# Substitutions in a minibinder against a Rhizobiaceae barstar-domain protein

The starting design was a 94-residue minibinder modelled against a barstar (barnase inhibitor) domain-containing protein from Rhizobiaceae. Every structure and outcome here was computed, and none was measured.

Target sequence: MGVGRGLWLSVTRDCRTGMTATALTIDCHAIGDMDAFWERYVQAVGPENCVHFGRNLDALWDALSGGGPGWPDVEHLVFQHSNALLEMPDGDGAFLLQRLGDMASRLVHMKLELA

Starting binder sequence: SFRREVLRLIRRLIRSPQVPPELKRALREIAAVIEAGAPENFVARETPAGVPYLRARHNGQSMVLRRLAPGDYRLVFRMRDGSRYRLRIREEPV

Predicted starting complex, target first:
Amino acid sequence: MGVGRGLWLSVTRDCRTGMTATALTIDCHAIGDMDAFWERYVQAVGPENCVHFGRNLDALWDALSGGGPGWPDVEHLVFQHSNALLEMPDGDGAFLLQRLGDMASRLVHMKLELA
Amino acid sequence: SFRREVLRLIRRLIRSPQVPPELKRALREIAAVIEAGAPENFVARETPAGVPYLRARHNGQSMVLRRLAPGDYRLVFRMRDGSRYRLRIREEPV
Repeated sequence: MGVGRGLWLSVTRDCRTGMTATALTIDCHAIGDMDAFWERYVQAVGPENCVHFGRNLDALWDALSGGGPGWPDVEHLVFQHSNALLEMPDGDGAFLLQRLGDMASRLVHMKLELA
Repeated sequence: SFRREVLRLIRRLIRSPQVPPELKRALREIAAVIEAGAPENFVARETPAGVPYLRARHNGQSMVLRRLAPGDYRLVFRMRDGSRYRLRIREEPV
């Protein structure tokens, strides 16, 4: 019986062992637009970590730099085959790559890699 | 302040029998860092959507706590050995 206020608590232990314990890799092939990019990101990170994630580059910066919604719970995030993003129309992929590169150069507490 | 709210929540977690003893010890250590208030040891911010969060690191351990709604929190704690605890926390008004 709780004291004063009800408290519901769920505790899950996640032992990240093996080759992926500290890194998350997101494959960028066949991403046709920005909505598809955000869906790929959310699926890779996990929808539970993306509750209230804004699905925009400012929200991504907040997540990676400050650990808010959308944070991948890893110290190393890799966008693999990232040049495939250039296939997006209207220069969206080039802009995305430029912004991701800027984030990668500015992050202190984790590594963002474009591979 | 959100910092004080986080410290209050940590104190509740430390008292809960559902929290493993090793996590309680780690939470005490990180709470001391947050209480000391040195800005190099923690960040307290809001996302663009207005979700408050606090991130703290100390001695190979780290914590991120988010308030998704009043009384509804998510906490992720990384232990020195690399293992992680995920806590879903809901508080109801008295």

Residues belong to the binder unless labelled as the target's. Strand 5 paired with an N-terminal target strand, with R84, R86, R88, R90 and E92 forming backbone hydrogen bonds to target D14, T12, S10, W8 and G6, respectively. L13, Q18 and L87 gathered around target L9, while V51, Y53 and R66 lay against the target's glycine-rich G66–P69 segment. This design served as the current lead at the outset.

## R12L/S83D/R88P

In helix 1, R12 touched target L7 and hydrogen-bonded to the backbone of the like-charged target R5. In strand 5, S83 grazed target R13–C15, and R88 paired with target S10. The mutant ranked lower than the starting design and could not be placed reliably. Proline lacks a backbone NH, so R88P may have disrupted strand pairing, although its effect was not isolated.

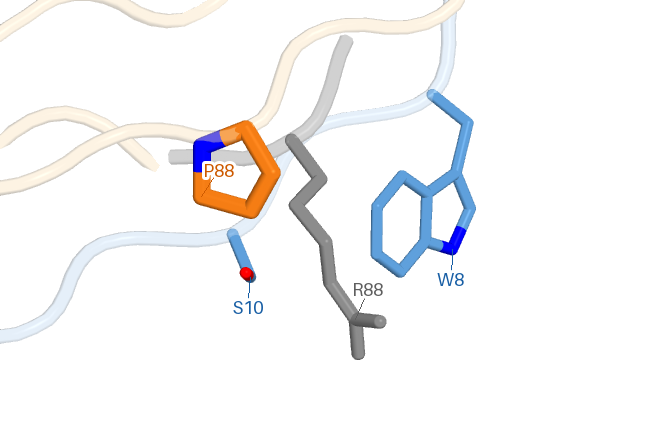
R88P beside target W8 and S10, with the old side chain gray, the new one orange and target residues blue. Dashes in these pictures mark polar contacts in a single prediction; the text counts only contacts that most of the models share.

## R55E/R86H

R55 in strand 2 rested on target H109. Besides its strand pairing, R86 formed salt bridges with target D14 and D73 and a hydrogen bond with target N49. Predicted affinity was essentially unchanged, and the starting design was retained. The pose shifted: E55 had no lasting partner, while H86 kept the backbone pairing and met target G67 and W71. New packing around target R106–H109 may have offset the lost salt bridges.

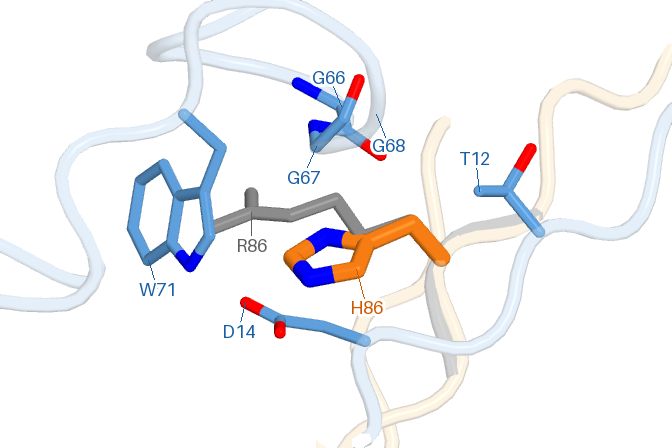
R86H with target T12, D14, G66–G68 and W71, the old binder superimposed on the new pose.

## T47S/R55M/S62P

T47 in strand 1 only brushed target D62, G68 and P69, R55 lay on target H109, and S62 in strand 3 had no consistent contact. Predicted affinity rose sharply, and this mutant became the current lead. S47 packed against target P69, M55 against target G67 and W71, and P62 against the same tryptophan. R45 and Y53 gained hydrogen bonds to target S65 and D62, respectively. Better coverage of the indole ring and the exposed glycine backbone probably helped, but no single substitution could be credited.

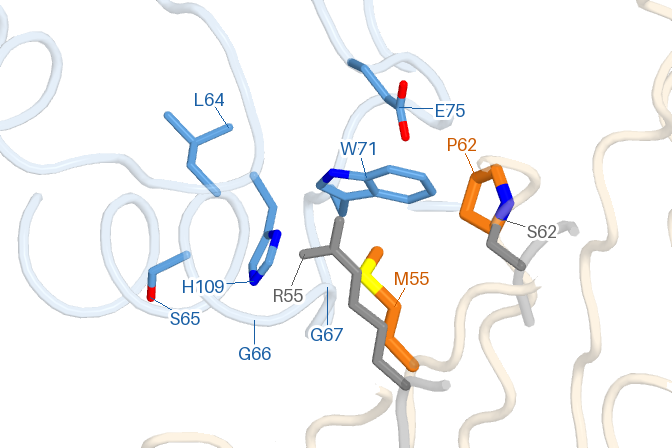
R55M/S62P near target L64–G67, W71, E75 and H109.

## R12L/V64T

In the current lead, R12 contacted target L7, and V64 in strand 3 contacted target W71. The mutant underperformed in silico and was dropped. L12 and T64 made only glancing contacts, and P62 left target W71. Looser packing on that ring may have contributed in this combination.

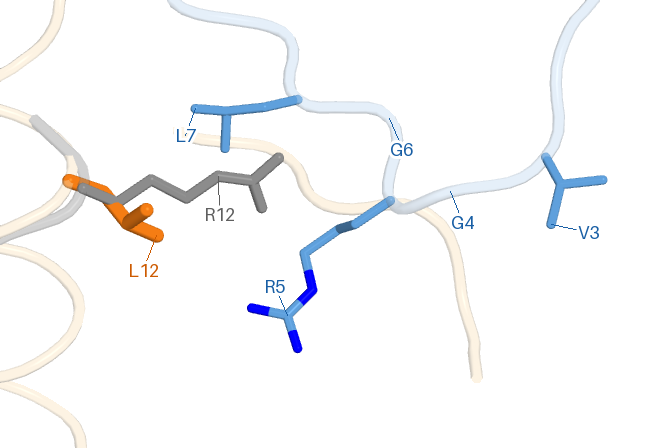
R12L beside target V3–L7.

## P48K/R84K/E92L

Loop residue P48 rested on target D62, R84 formed salt bridges with target D14 and D73, and E92 lay against target G6 and W8. The mutant ranked far worse. L92 preserved the old contacts and K48 added target D58, but K84 no longer bridged to target D14. Y53 also lost target D62, and P62 lost target W71. Lysine may span two carboxylates less well than arginine's broad guanidinium group, though the losses elsewhere could matter as much.

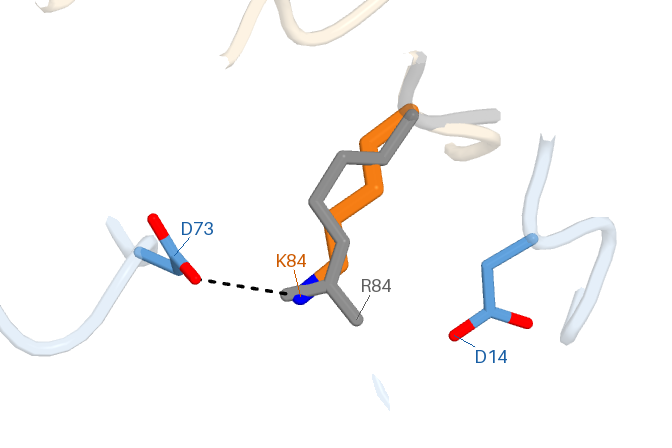
R84K with target D14 and D73.

## M55A/S83N

M55 covered target G67 and W71, and S83 hydrogen-bonded to target R13. This pair was greatly inferior by the score, and no dependable binding mode emerged. Alanine was probably too short to reach the tryptophan, and asparagine may have fitted poorly in the serine's place.

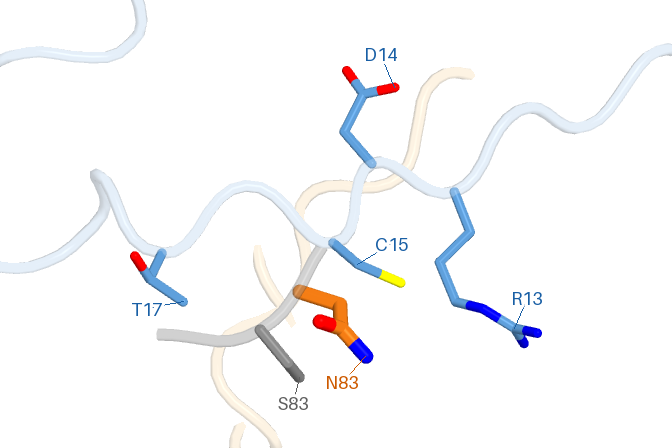
S83N near target R13–C15 and T17.

## S16D/E91H

Loop residue S16 lightly touched target L9, while E91 in strand 5 skimmed target G6 and L7. Predicted affinity fell steeply, and the binder's placement became uncertain. A carboxylate beside the target leucine could be unfavorable, but such marginal contacts did not explain so large a drop.

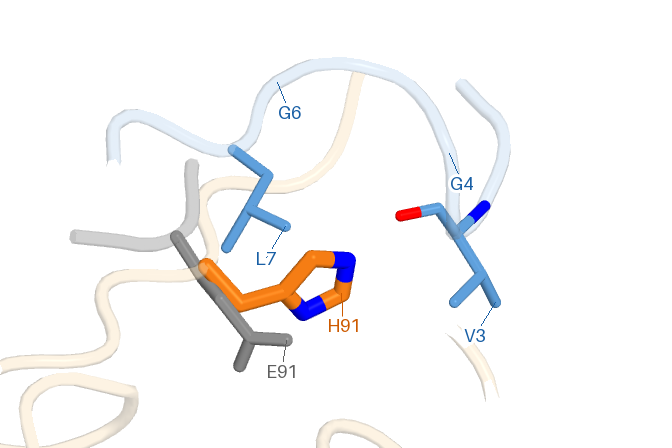
E91H near target V3, G4, G6 and L7, the mutant superimposed on the earlier design's pose.

## A49Q/R84K/Y85D

Loop residue A49 grazed target H52, R84 bridged target D14 and D73, and Y85 packed against target V11 and R13. The mutant ranked much lower and had no well-defined pose. Exchanging an aromatic ring for a short acid probably removed useful packing, perhaps compounded by the loss of arginine at position 84.

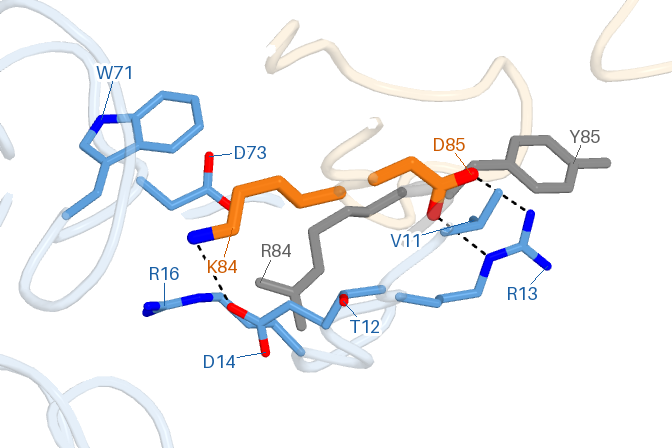
R84K/Y85D with target V11–D14, R16, W71 and D73.

## P62A/R78Y/I89R

P62 lay on target W71, R78 in strand 4 hydrogen-bonded to the backbone of target D73, and I89 in strand 5 touched target L9. The combination underperformed badly in silico, with no trustworthy arrangement of the complex. Placing a charge against the target leucine and reducing contact with the tryptophan were both plausible causes.

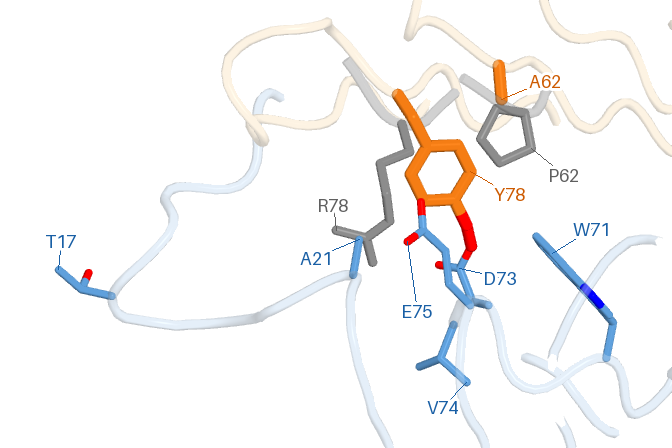
R78Y/P62A near target T17, A21, W71 and D73–E75.

## P48V/R78H

These substitutions replaced the proline on target D62 and the arginine bonded to the backbone of target D73. A large fall in predicted affinity followed. Yet V48 contacted target A59 and D62, and H78 kept the backbone bond while packing on target W71 and D73. The contacts offered little explanation; the loop may depend on proline's rigidity, or this acidic region may favor arginine's charge.

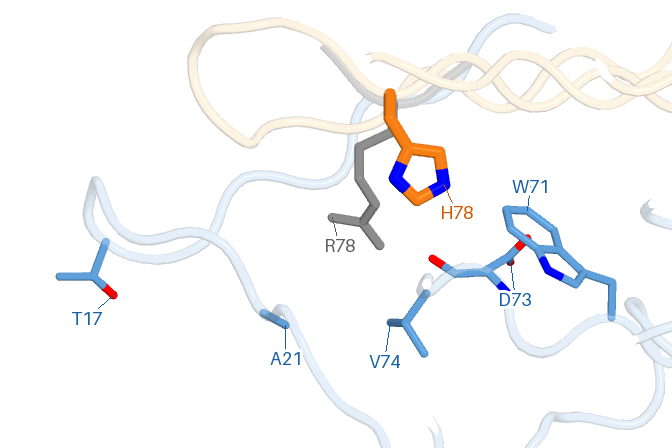
R78H with target T17, A21, W71, D73 and V74.

## R74K/R88V

R74 in strand 4 scarcely reached target E48, whereas R88 formed a salt bridge with it and paired with target S10. By the score, the mutant was far inferior. K74 bonded to the backbone of target E48, and V88 kept the strand pairing but lost the salt bridge. L68 also lost its contact with target V51. Backbone pairing alone seemed insufficient to make up for these losses.

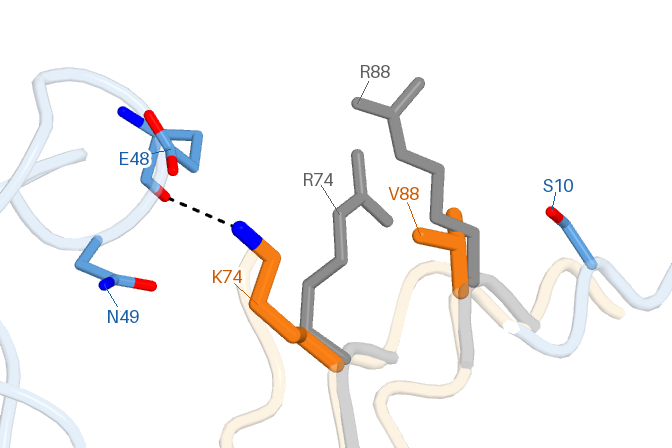
R88V/R74K near target S10, E48 and N49.

## Y53N/S83E/Y85E

Y53 in strand 2 hydrogen-bonded to target D62 and lay across target G66–P69. S83 and Y85 both engaged target R13, with Y85 also on target V11. The mutant ranked far below the current lead, and its position on the target was unresolved. Losing both rings probably cost considerable packing, which glutamates near the target arginine did not appear to replace.

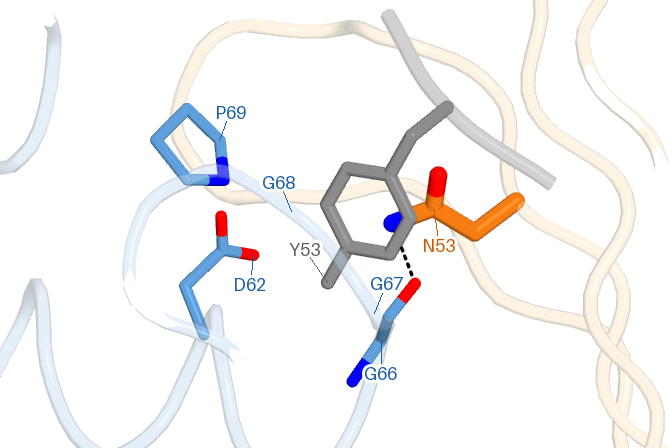
Y53N with target D62 and G66–P69.

## R45D/P62V/R90I

R45 in strand 1 hydrogen-bonded to target S65, P62 touched target W71, and R90 both paired with and packed on target W8. Predicted affinity fell heavily, and no credible pose remained. Aspartate may have been repelled near target D62. As with the alanine at position 62, the accompanying substitutions obscured the cost of losing proline.

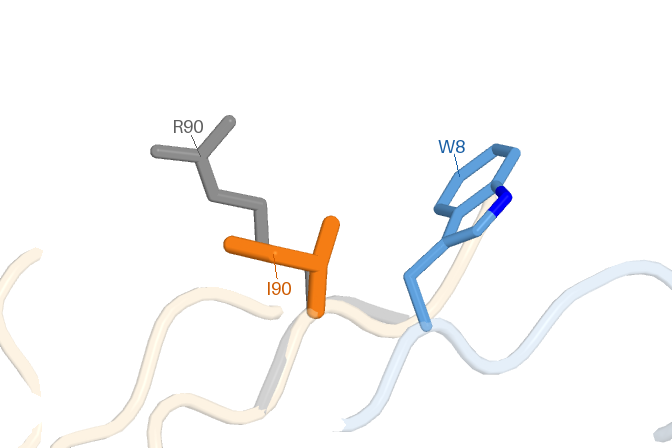
R90I beside target W8, the mutant superimposed on the earlier design's pose.

## R78Y/R84Q

Both arginines engaged target D73, R78 through its backbone and R84 through a salt bridge, with R84 also bridging target D14. The mutant ranked much worse and lacked a reliable pose. Removing positive charge from this acidic patch was a likely cause, although the equally charged lysine at position 84 had also appeared only in poor combinations.

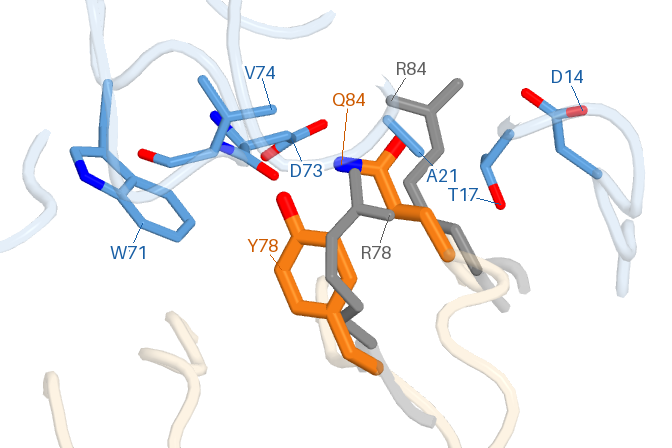
R84Q/R78Y near target D14, T17, A21, W71, D73 and V74, the mutant superimposed on the earlier design's pose.

## R12L/M55R

R12 rested on target L7, and M55, now reverted to its starting identity, had covered target G67 and W71. The mutant outperformed the current lead in silico and replaced it. L12 had no persistent contact. R55 packed on target G66 and W71, formed a salt bridge with target E75 and bonded to the backbone of target H109. R57 and P62 also reached target E75.

Because R12L had appeared in lower-ranked mutants, M55R was the likelier contributor. Arginine offers a long chain for packing and a polar tip, and the altered neighbors may have let it reach a site it missed in the starting design.

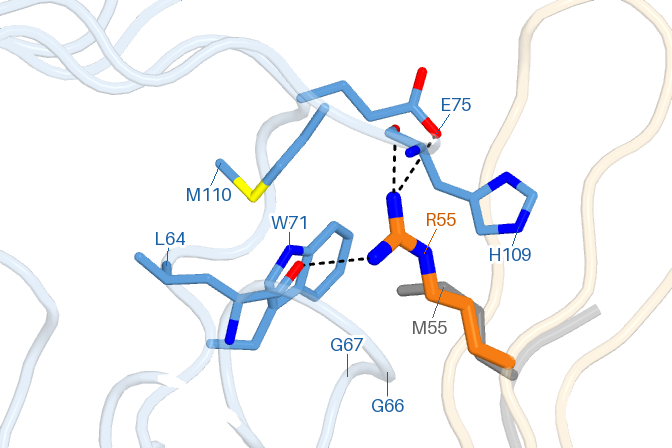
M55R with target L64, G66, G67, W71, E75, H109 and M110.

## R3M/V64T/L75M

Neither R3 in helix 1 nor L75 in strand 4 consistently touched the target, while V64 lay on target W71. The mutant ranked far lower and was set aside. Both methionines stayed off the interface, and T64 kept the tryptophan contact. However, R55 lost its bonds to target E75 and H109, and Q18 lost its bond to target L9. An indirect effect on the binder's own packing was possible, but the contacts did not establish a cause.

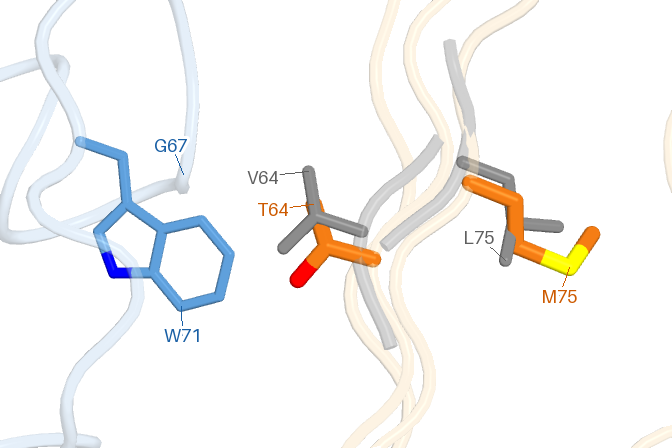
V64T/L75M near target G67 and W71.

## R3M/R25E/V64T

R3 and helix 2 residue R25 had no regular target partners, and V64 again started on target W71. Predicted affinity rose, making this mutant the current lead. M3 and E25 remained off the interface, and T64 still touched the tryptophan. R55 again gave up its bonds to target E75 and H109, but now bonded to the backbone of target S65, while R57 took over the bond to target H109.

Since the preceding mutant shared R3M/V64T, the difference lay in adding R25E, retaining L75, or both. Neither position contacted the target, suggesting an effect through folding or overall charge.

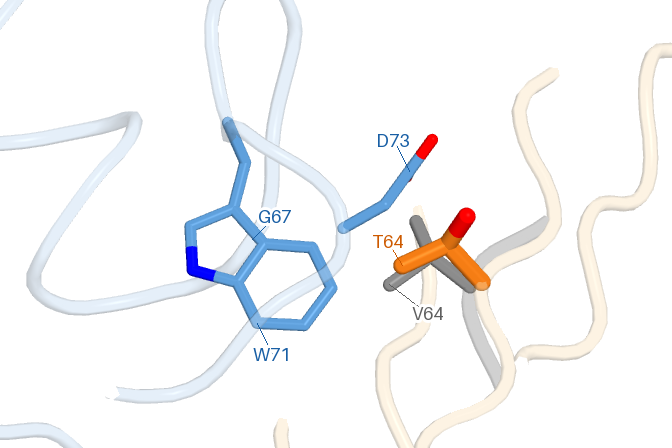
V64T with target G67, W71 and D73.

## R3M/R12L/R25E/T47S/S62P/V64T

The last mutant was the best overall. It carried these substitutions relative to the starting design, ranked far higher than it, and had a confidently predicted interface.

Final binder sequence: SFMREVLRLIRLLIRSPQVPPELKEALREIAAVIEAGAPENFVARESPAGVPYLRARHNGQPMTLRRLAPGDYRLVFRMRDGSRYRLRIREEPV

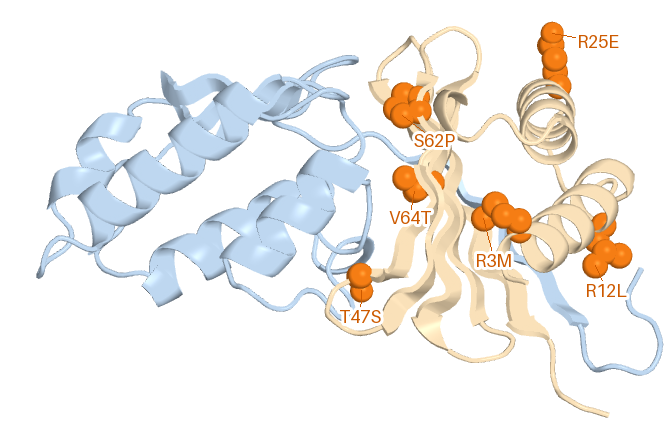
The whole final complex, with the target pale blue, the binder pale orange and side chains that differ from the start as orange spheres.

## What the predictions favor

The predictions favor an intact strand at binder positions 84–92, paired with target G6–D14. Its side chains appear to matter too: R84 for the acidic target D14 and D73, aromatic Y85 and small, polar S83 for target R13, and nonpolar L87 and I89, supported by L13, for target L9. R86 also serves the acidic patch, although histidine was tolerated there in a shifted pose.

At the second surface, they favor Y53 lying over the target's G66–G68 glycines and bonding to target D62, with R45, S47 and P48 alongside. Target W71 is best covered by P62, a compact valine or threonine at position 64, and a long side chain at position 55, preferably arginine in that setting. R57 complements target E75.

The changes to avoid are proline within the paired strand, acids replacing the interface tyrosines, charges beside target L9, and loss of P48, P62, R78, R84 or R88. Positions away from the interface also warrant care. Because every substitution was tested in combination, these preferences remain inferences from predictions.